Q: What is the target, and where does the binder sit on it?

A: The target is a bacterial riboflavin synthase, the enzyme that completes the synthesis of vitamin B2. The site combines a largely hydrophobic helix near the C-terminus, a glycine-rich loop, the N-terminus and some neighbouring strands. All structures and effects on binding here are computed, so they are plausible estimates rather than measurements.

Q: The starting design is a 94-residue minibinder with three helices.

Target sequence: MFSGIVERVGTAEGVERVASGTRLKIRSDFERDPAAGESVAVNGVCLTVERASSGVFEAVVVGETLRRTTLGSLEVGSRVNLGRAVRIGDPLGGHWVQGHVDAVATLGAVSRDAADVRVEIEIPPAFRRYVAEKGSLAVDGVSLTVAAARETSAVVALVPYTLSHTIASEYAPGGRVNLEVDIVARYLEKLLEARGYFNEAAGVASAAGRTR

Starting binder: GYSFDGLTPEEMVEKLRELLEEIRDDDSLSDAEFLAAAREIVHAFLDQLAELVKEAYALNQDNPDYTKEDFEKNMAQISNMFARFDAIFDAAAS

In silico complex, binder last:
Amino acid sequence: MFSGIVERVGTAEGVERVASGTRLKIRSDFERDPAAGESVAVNGVCLTVERASSGVFEAVVVGETLRRTTLGSLEVGSRVNLGRAVRIGDPLGGHWVQGHVDAVATLGAVSRDAADVRVEIEIPPAFRRYVAEKGSLAVDGVSLTVAAARETSAVVALVPYTLSHTIASEYAPGGRVNLEVDIVARYLEKLLEARGYFNEAAGVASAAGRTR
Amino acid sequence: GYSFDGLTPEEMVEKLRELLEEIRDDDSLSDAEFLAAAREIVHAFLDQLAELVKEAYALNQDNPDYTKEDFEKNMAQISNMFARFDAIFDAAAS
């Protein structure tokens, strides 16, 4: 489980095909190297550290994860958001990130709104019902508040701290990001749907709250 | 009723899933009983989440990277989740 706070921006120093997938070597320069077996989020993807030394850690990304996330597109020199698993005594956010990316999403418009940068994110149809204004959304492992929810997209506001401490400064229209929806919203919506409250296009609920 | 006390964040998320699946699969619950149980489970989860965020802030008073403003933002996120999920439950019950 991750706090949704990016601790460092790392750099991919190695991308090597291996029998079980792709081995990444990532320069993190964490003050203390992660231990073998420790979980580290890379652009919001939970990876298990195989080994680490001198500010570089290695992890293997399996084929399914390579296909379902932006990790399959990483090259030597790619910058990545890095977060370590929450431990006793660590800061906690009000929205927790599992590190289980739901989808790759495409960025739309990027514009300045006062001191903030606003980024439109096209939300895949399967996940739109889990995204609501003032709700939480994880983008490349960063917990963000949804500033506006639209029919097919969501707008997030990136404050100056986020722009300077994550890869969000690189965001541009057509860019691709890892998306993880709020797990509580996901479980609740699935629960209500299974009991008939959000039948077919979520608009078929009866006046009594069920359509069965 | 429901308690998430003493659980890690990962254990809390797993327990939430398990409890919601239990009431989903319990055909003996009336609609009112189902919605009341779902609301109670979600509220107990969010209450414990709030307690863990408060405890983490108290343990990080000397951490310059975790400000009072960050804590207040985190508590506001939890309040927004309460309001969002209560609105869903209220709509389902009407």
């Amino acid at each position: 489980m991750f706090s949704g706070i990016v601790e460092r921006v790392g750099t991919a120093e190695g991308v090597e095909r291996v029998a079980s997938g792709t081995r990444l070597k990532i320069r993190s320069d964490f003050e203390r190297d992660p231990a073998a077996g420790e979980s580290v989020a890379v652009n919001g993807v939970c990876l298990t550290v195989e080994r680490a030394s001198s500010g570089v850690f290695e992890a293997v990304v399996v084929g399914e994860t390579l296909r379902r996330t932006t990790l399959g597109s990483l090259e030597v020199g790619s910058r990545v958001n890095l977060g370590r698993a929450v431990r006793i005594g660590d800061p906690l956010g009000g929205h927790w990130v599992q590190g289980h990316v739901d989808a790759v999403a495409t960025l739309g418009a990027v514009s300045r709104d006062a001191a903030d940068v606003r980024v439109e994110i096209e939300i895949p149809p399967a996940f739109r019902r889990y995204v609501a204004e003032k709700g939480s959304l994880a983008v490349d492992g960063v917990s963000l508040t949804v500033a506006a929810a639209r029919e097919t997209s969501a707008v997030v506001a990136l404050v100056p701290y986020t722009l300077s401490h994550t890869i969000a400064s690189e965001y541009a229209p057509g860019g691709r990001v890892n998306l993880e929806v709020d797990i509580v919203a996901r479980y609740l919506e699935k629960l209500l749907e299974a009991r008939g409250y959000f039948n077919e296009a979520a608009g078929v609920a009866s006046a009594a709250g069920r359509t069965r | 009723g429901y308690s998430f006390d003493g659980l890690t964040p990962e254990e809390m998320v797993e327990k939430l899933r398990e409890l919601l699946e239990e009431i989903r699969d319990d055909d003996s619950l009336s609609d009112a009983e189902f919605l009341a149980a779902a609301r109670e489970i979600v509220h107990a989860f969010l209450d414990q989440l709030a307690e863990l965020v408060k405890e983490a802030y108290a343990l990080n008073q000397d951490n310059p990277d975790y400000t009072k403003e960050d804590f207040e933002k985190n508590m506001a996120q939890i309040s927004n989740m309460f309001a969002r999920f209560d609105a869903i439950f209220d709509a389902a019950a009407s």

What does P9Y/D31W do, in binder helices 1 and 2?

A: Predicted affinity decreases sharply. P9 originally rests against target M1 and W96, while D31 forms a salt bridge with target R210. With both aromatics present, the binder cannot be placed reliably, and neither mutation can be blamed alone.

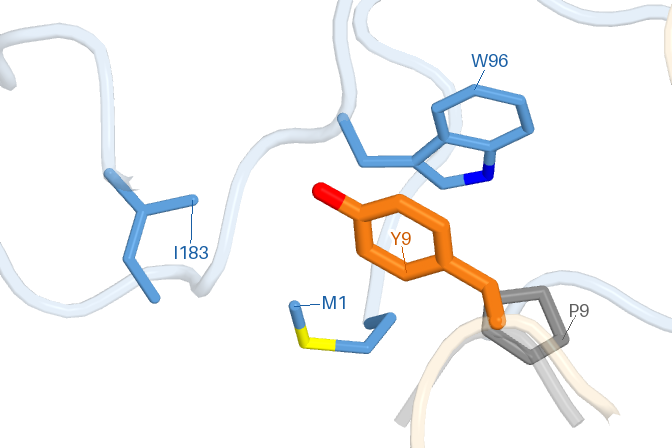
P9Y near target M1, W96 and I183, with the old side chain gray, the new one orange and target residues blue. In every panel, a dashed line is a polar contact in that particular model; the description keeps to bonds found in a majority of the models.

Q: What about R24W/N63V, in helix 1 and a loop?

A: This mutant is predicted to bind far worse. R24 lies along target L191 and A194, and N63 only grazes target P91. The mutant's position is too uncertain for contacts to explain the loss.

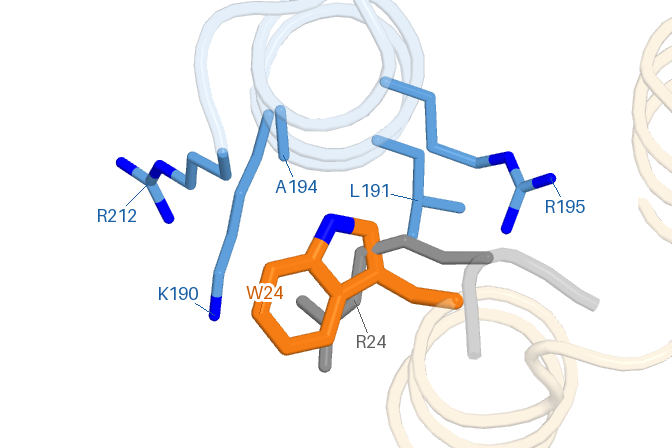
R24W beside target K190, L191, A194 and R195.

Q: And E10M, in helix 1?

A: Predicted affinity is essentially unchanged, so the start remains the current lead. E10 hydrogen-bonds to the backbone of target M1, whereas methionine hardly reaches that residue. The bond appears dispensable.

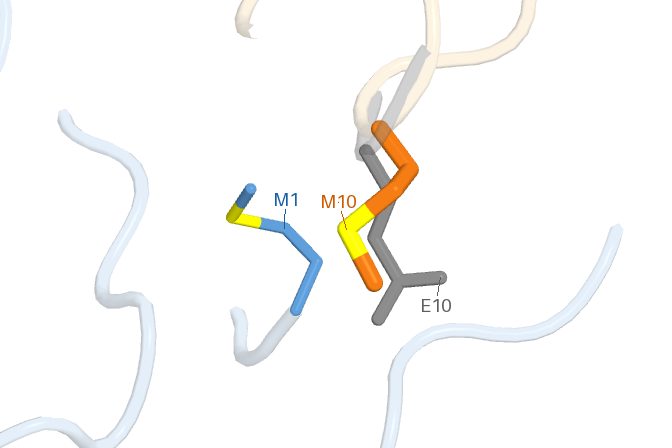
E10M next to target M1.

Q: How does A92P fare, at the end of helix 3?

A: The modelled interface deteriorates. Alanine touches target Y197, but proline keeps no consistent contact. Lacking a backbone amide hydrogen, proline may disturb the last helical turn.

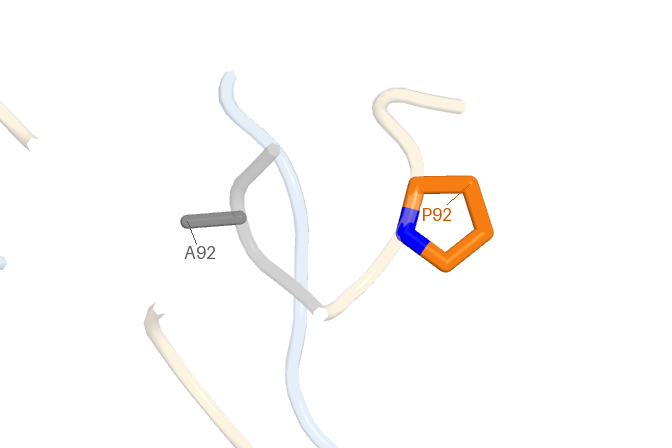
A92P, with the old binder superimposed on the new pose.

Q: What happens with L35F, in helix 2?

A: It is predicted to weaken binding. Phenylalanine keeps leucine's contact with target Y197 and adds target L192. However, binder F34 loses Y197, and binder I23 loses its backbone hydrogen bond to target R195, suggesting that the ring displaces its neighbours.

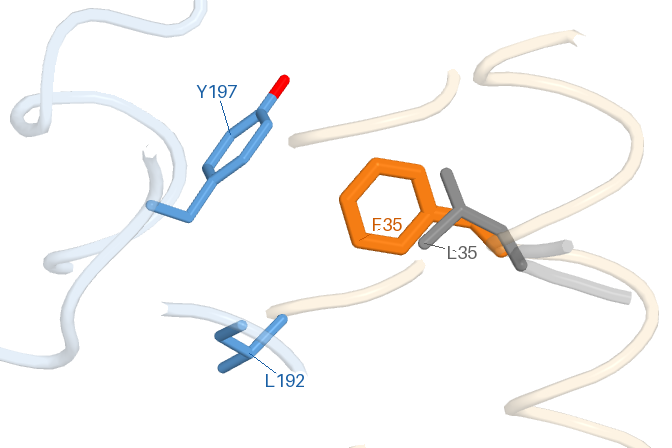
L35F with target L192 and Y197.

Q: And N74M, in helix 3?

A: The modelled interface deteriorates badly. N74 hydrogen-bonds to the backbone of target L92 and G94. Methionine lies against the same loop but cannot replace those bonds, so this exposed backbone probably needs a polar partner.

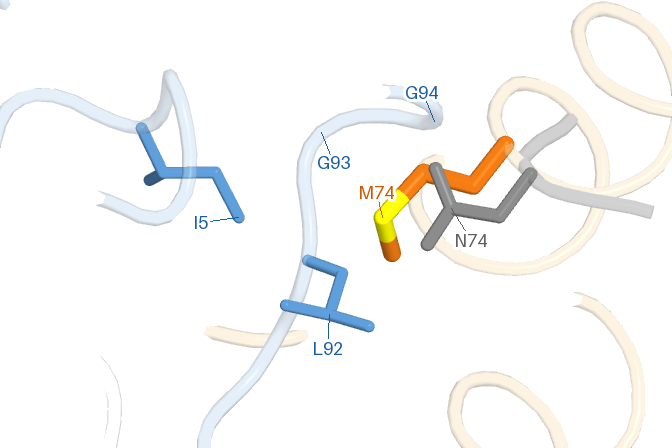
N74M beside target I5, L92, G93 and G94.

Q: What does L20Y/A56M do, in helices 1 and 2?

A: Predicted affinity decreases steeply. L20 sits against target Y187 and L191, while A56 skims target D90 and P91. No dependable arrangement emerges for the mutant, and either mutation could be responsible.

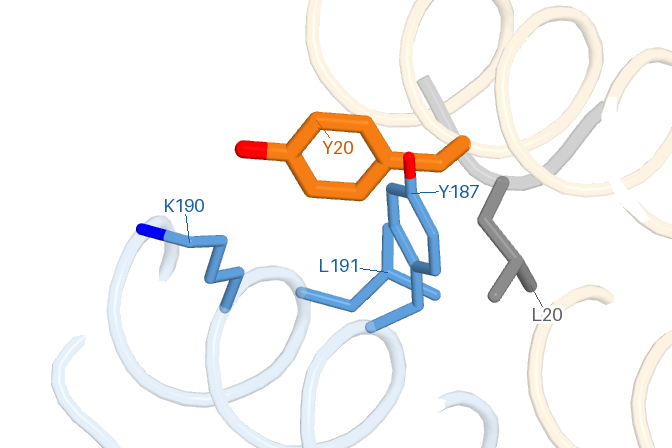
L20Y near target Y187, K190 and L191.

Q: How about N60M, in the loop after helix 2?

A: It is predicted to bind much worse. N60 touches target P91 and hydrogen-bonds to the backbone of target G89, whereas the mutant has no reliable placement. As at binder position 74, an amide may be needed to hold the target loop.

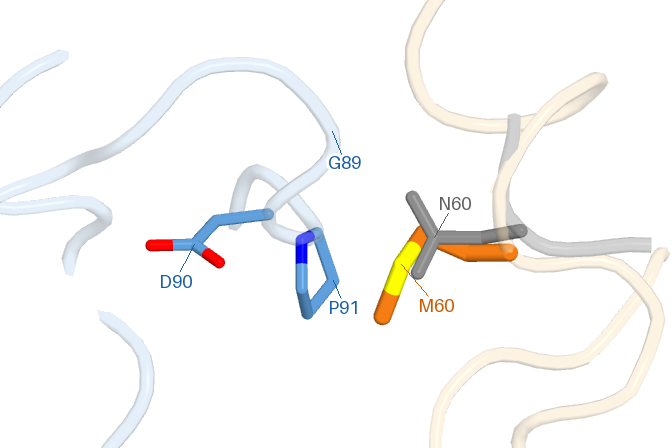
N60M with target G89, D90 and P91.

Q: And L16K, in helix 1?

A: This is predicted to weaken binding greatly. L16 nestles against target V184 and Y187, and with lysine the binder's position becomes uncertain. Burying a charge in that hydrophobic patch is the likely cost.

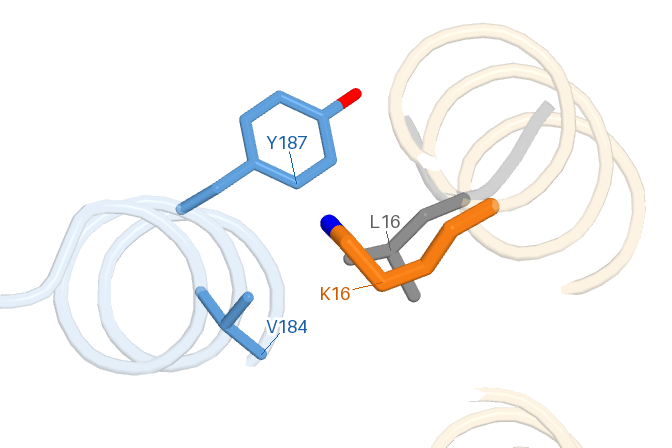
L16K beside target V184 and Y187.

Q: What about R84F, in helix 3?

A: Predicted affinity increases substantially, and this mutant replaces the start as the current lead. Arginine touches target A132 and hydrogen-bonds to the backbone of target Y130. Phenylalanine gives up that bond but covers target A132, K134, G135 and A208, where the small residues plausibly leave room for a flat ring. Binder Q77 also gains a hydrogen bond to target S143, and binder M81 meets target H95.

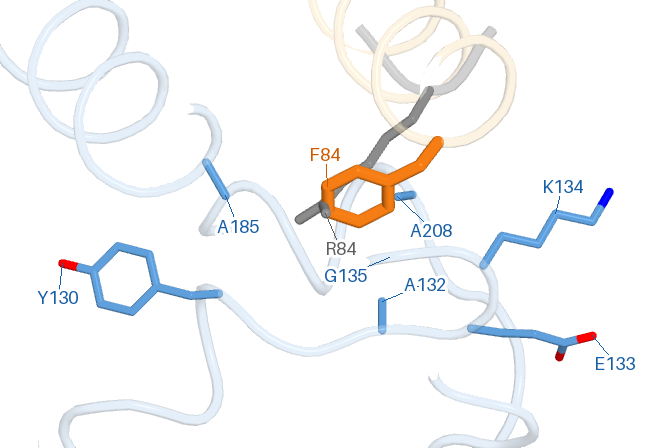
R84F among target Y130, A132, K134, G135 and A208.

Q: What does A91V do, further along that helix?

A: Predicted affinity stays about level, and the mutation is not kept. Alanine contacts target A207, while valine only brushes target F198, suggesting a peripheral position.

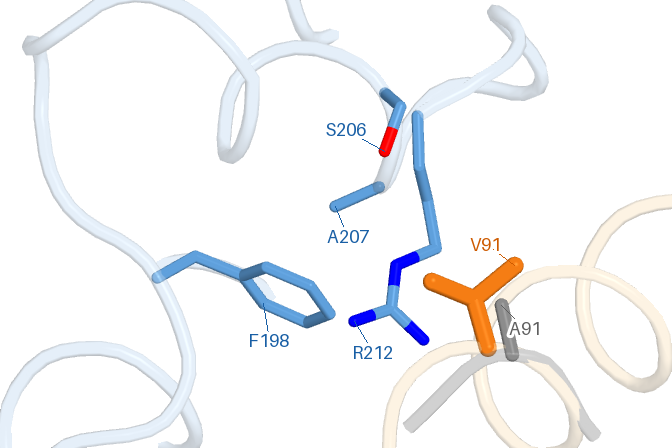
A91V near target F198, S206 and A207.

Q: And A38W/A91V, which adds a change in helix 2?

A: The pair is predicted to bind far worse. A38 grazes target L191 and A91 meets target A207, but the mutant cannot be positioned with confidence. Since A91V alone is neutral, A38W is the likelier cause, perhaps because tryptophan has too little room.

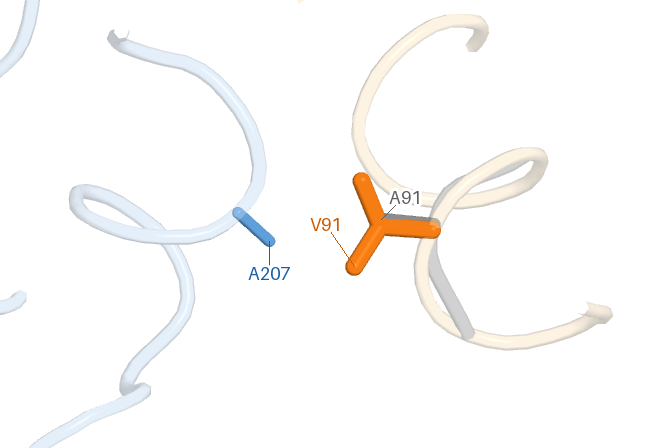
A91V near target A207, with the mutant superimposed on the earlier design's pose.

Q: How does F34E/I78Q fare, in helices 2 and 3?

A: The modelled interface deteriorates severely. F34 lies against target L191, R195 and Y197. Glutamate keeps L191 and forms a salt bridge with R195, but loses Y197. At binder position 78, a nonpolar contact with target G94 becomes a hydrogen bond to its backbone. The new polar interactions apparently cannot repay the lost hydrophobic contact, though the mutations' shares are unknown.

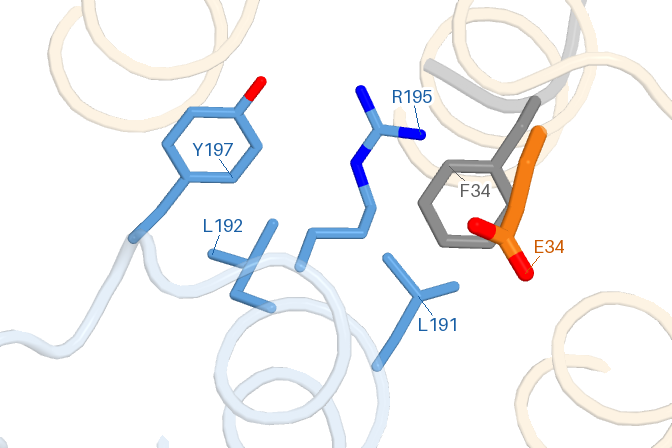
F34E with target L191, L192, R195 and Y197.

Q: What happens with L49F, in helix 2?

A: It is predicted to strengthen binding, and joins R84F in the current lead. Leucine contacts target W96, while phenylalanine spans target G94, H95 and W96, probably filling the space along this loop more fully. Binder Q77 also gains a hydrogen bond to the backbone of target L144.

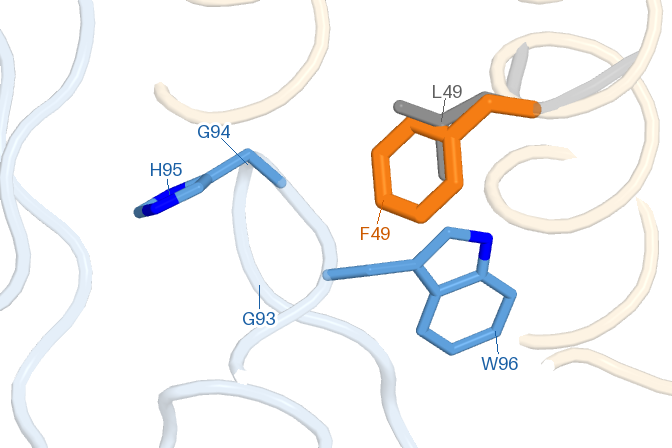
L49F beside target G93, G94, H95 and W96.

Q: And P9D/D65E, in helix 1 and the loop before helix 3?

A: Predicted affinity decreases. Aspartate retains proline's contacts with target M1 and W96, and E65 hydrogen-bonds to target Y161, as D65 does through its backbone. Binder V13 loses target M1. A charge may suit that nonpolar patch poorly, but these similar contacts leave the cause unclear.

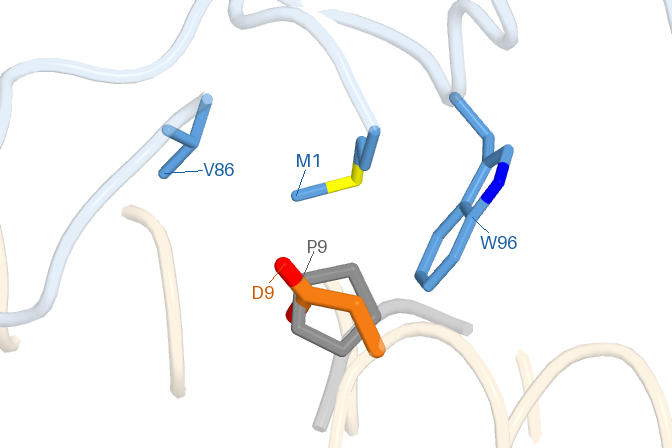
P9D near target M1, V86 and W96.

Q: What about L20F/D70Y, in helices 1 and 3?

A: The modelled interface improves, and both mutations enter the current lead. F20 keeps leucine's contacts with target Y187 and L191 and adds target L188. D70 scarcely reaches target Y161, whereas tyrosine rests against it and target I5. Both rings plausibly bury more surface, but neither earns the credit alone. The contrast with L20Y/A56M could reflect either the hydroxyl at position 20 or A56M.

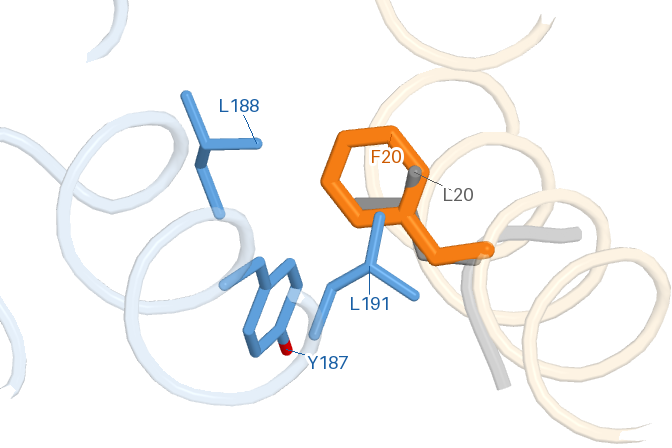
L20F with target Y187, L188 and L191.

Q: What does V13L/F34R do, in helices 1 and 2?

A: This mutant is predicted to bind worse. L13 keeps valine's contacts with target M1, I183 and Y187 and adds target Q98. R34 loses the ring's contacts with target L192 and Y197, and puts a positive charge near target R195. Together with F34E/I78Q, this suggests that position 34 prefers a hydrophobic ring to either charge, although neither mutant isolates it.

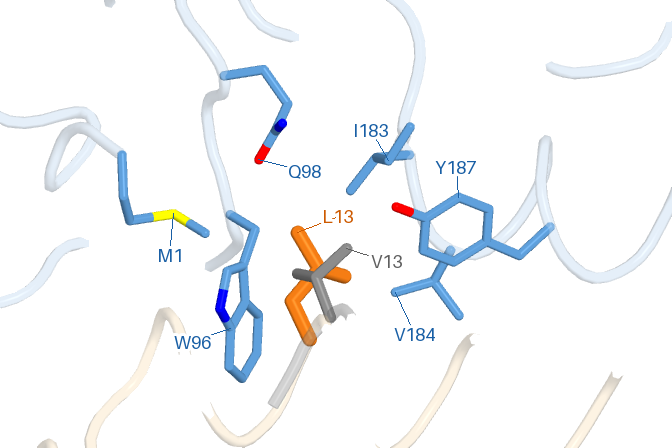
V13L among target M1, Q98, I183 and Y187.

Q: And N80Q, in helix 3?

A: Predicted affinity hardly moves, so the current lead stands. Asparagine touches target K134 and T145, while glutamine keeps only K134, apparently at little cost.

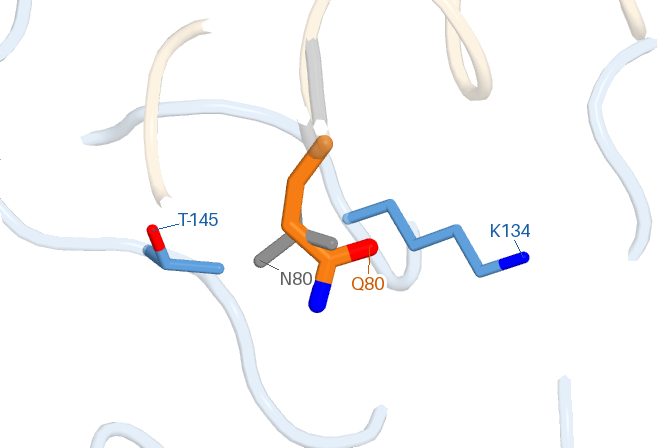
N80Q beside target K134 and T145.

Q: Which design comes out best overall?

A: The one carrying L20F/L49F/D70Y/R84F. It is predicted to bind far better than the start, with a confidently modelled interface.

Final binder: GYSFDGLTPEEMVEKLRELFEEIRDDDSLSDAEFLAAAREIVHAFLDQFAELVKEAYALNQDNPDYTKEYFEKNMAQISNMFAFFDAIFDAAAS

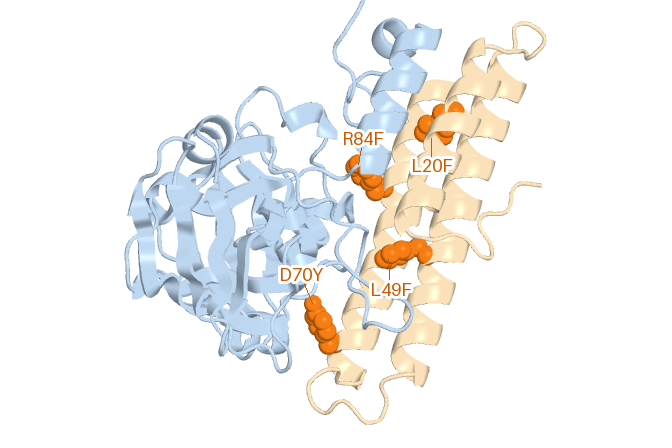
The whole final complex, with the target pale blue, the binder pale orange and side chains that differ from the start as orange spheres.

Q: What does this target want from a binder?

A: The predictions favor a hydrophobic face against the target helix from V184 to Y197, supplied by binder L16, F20, F34, L35, F85 and F89. They also favor phenylalanine at binder position 84, over target A132 to G135, and at 49, along target G93 to W96. Those rings are each supported by a single mutation, while F20 and Y70 are supported only as a pair.

Where the target loop exposes its backbone, the predictions favor hydrogen-bonding asparagines at binder positions 60 and 74 over methionine. Binder Q77 provides further hydrogen bonds to the target's strands.

On the binder, they argue against lysine at 16, phenylalanine at 35 and proline at 92, and less directly against charge at 34 and tryptophan at 38. Extra bulk seems to help only where the target leaves room for it.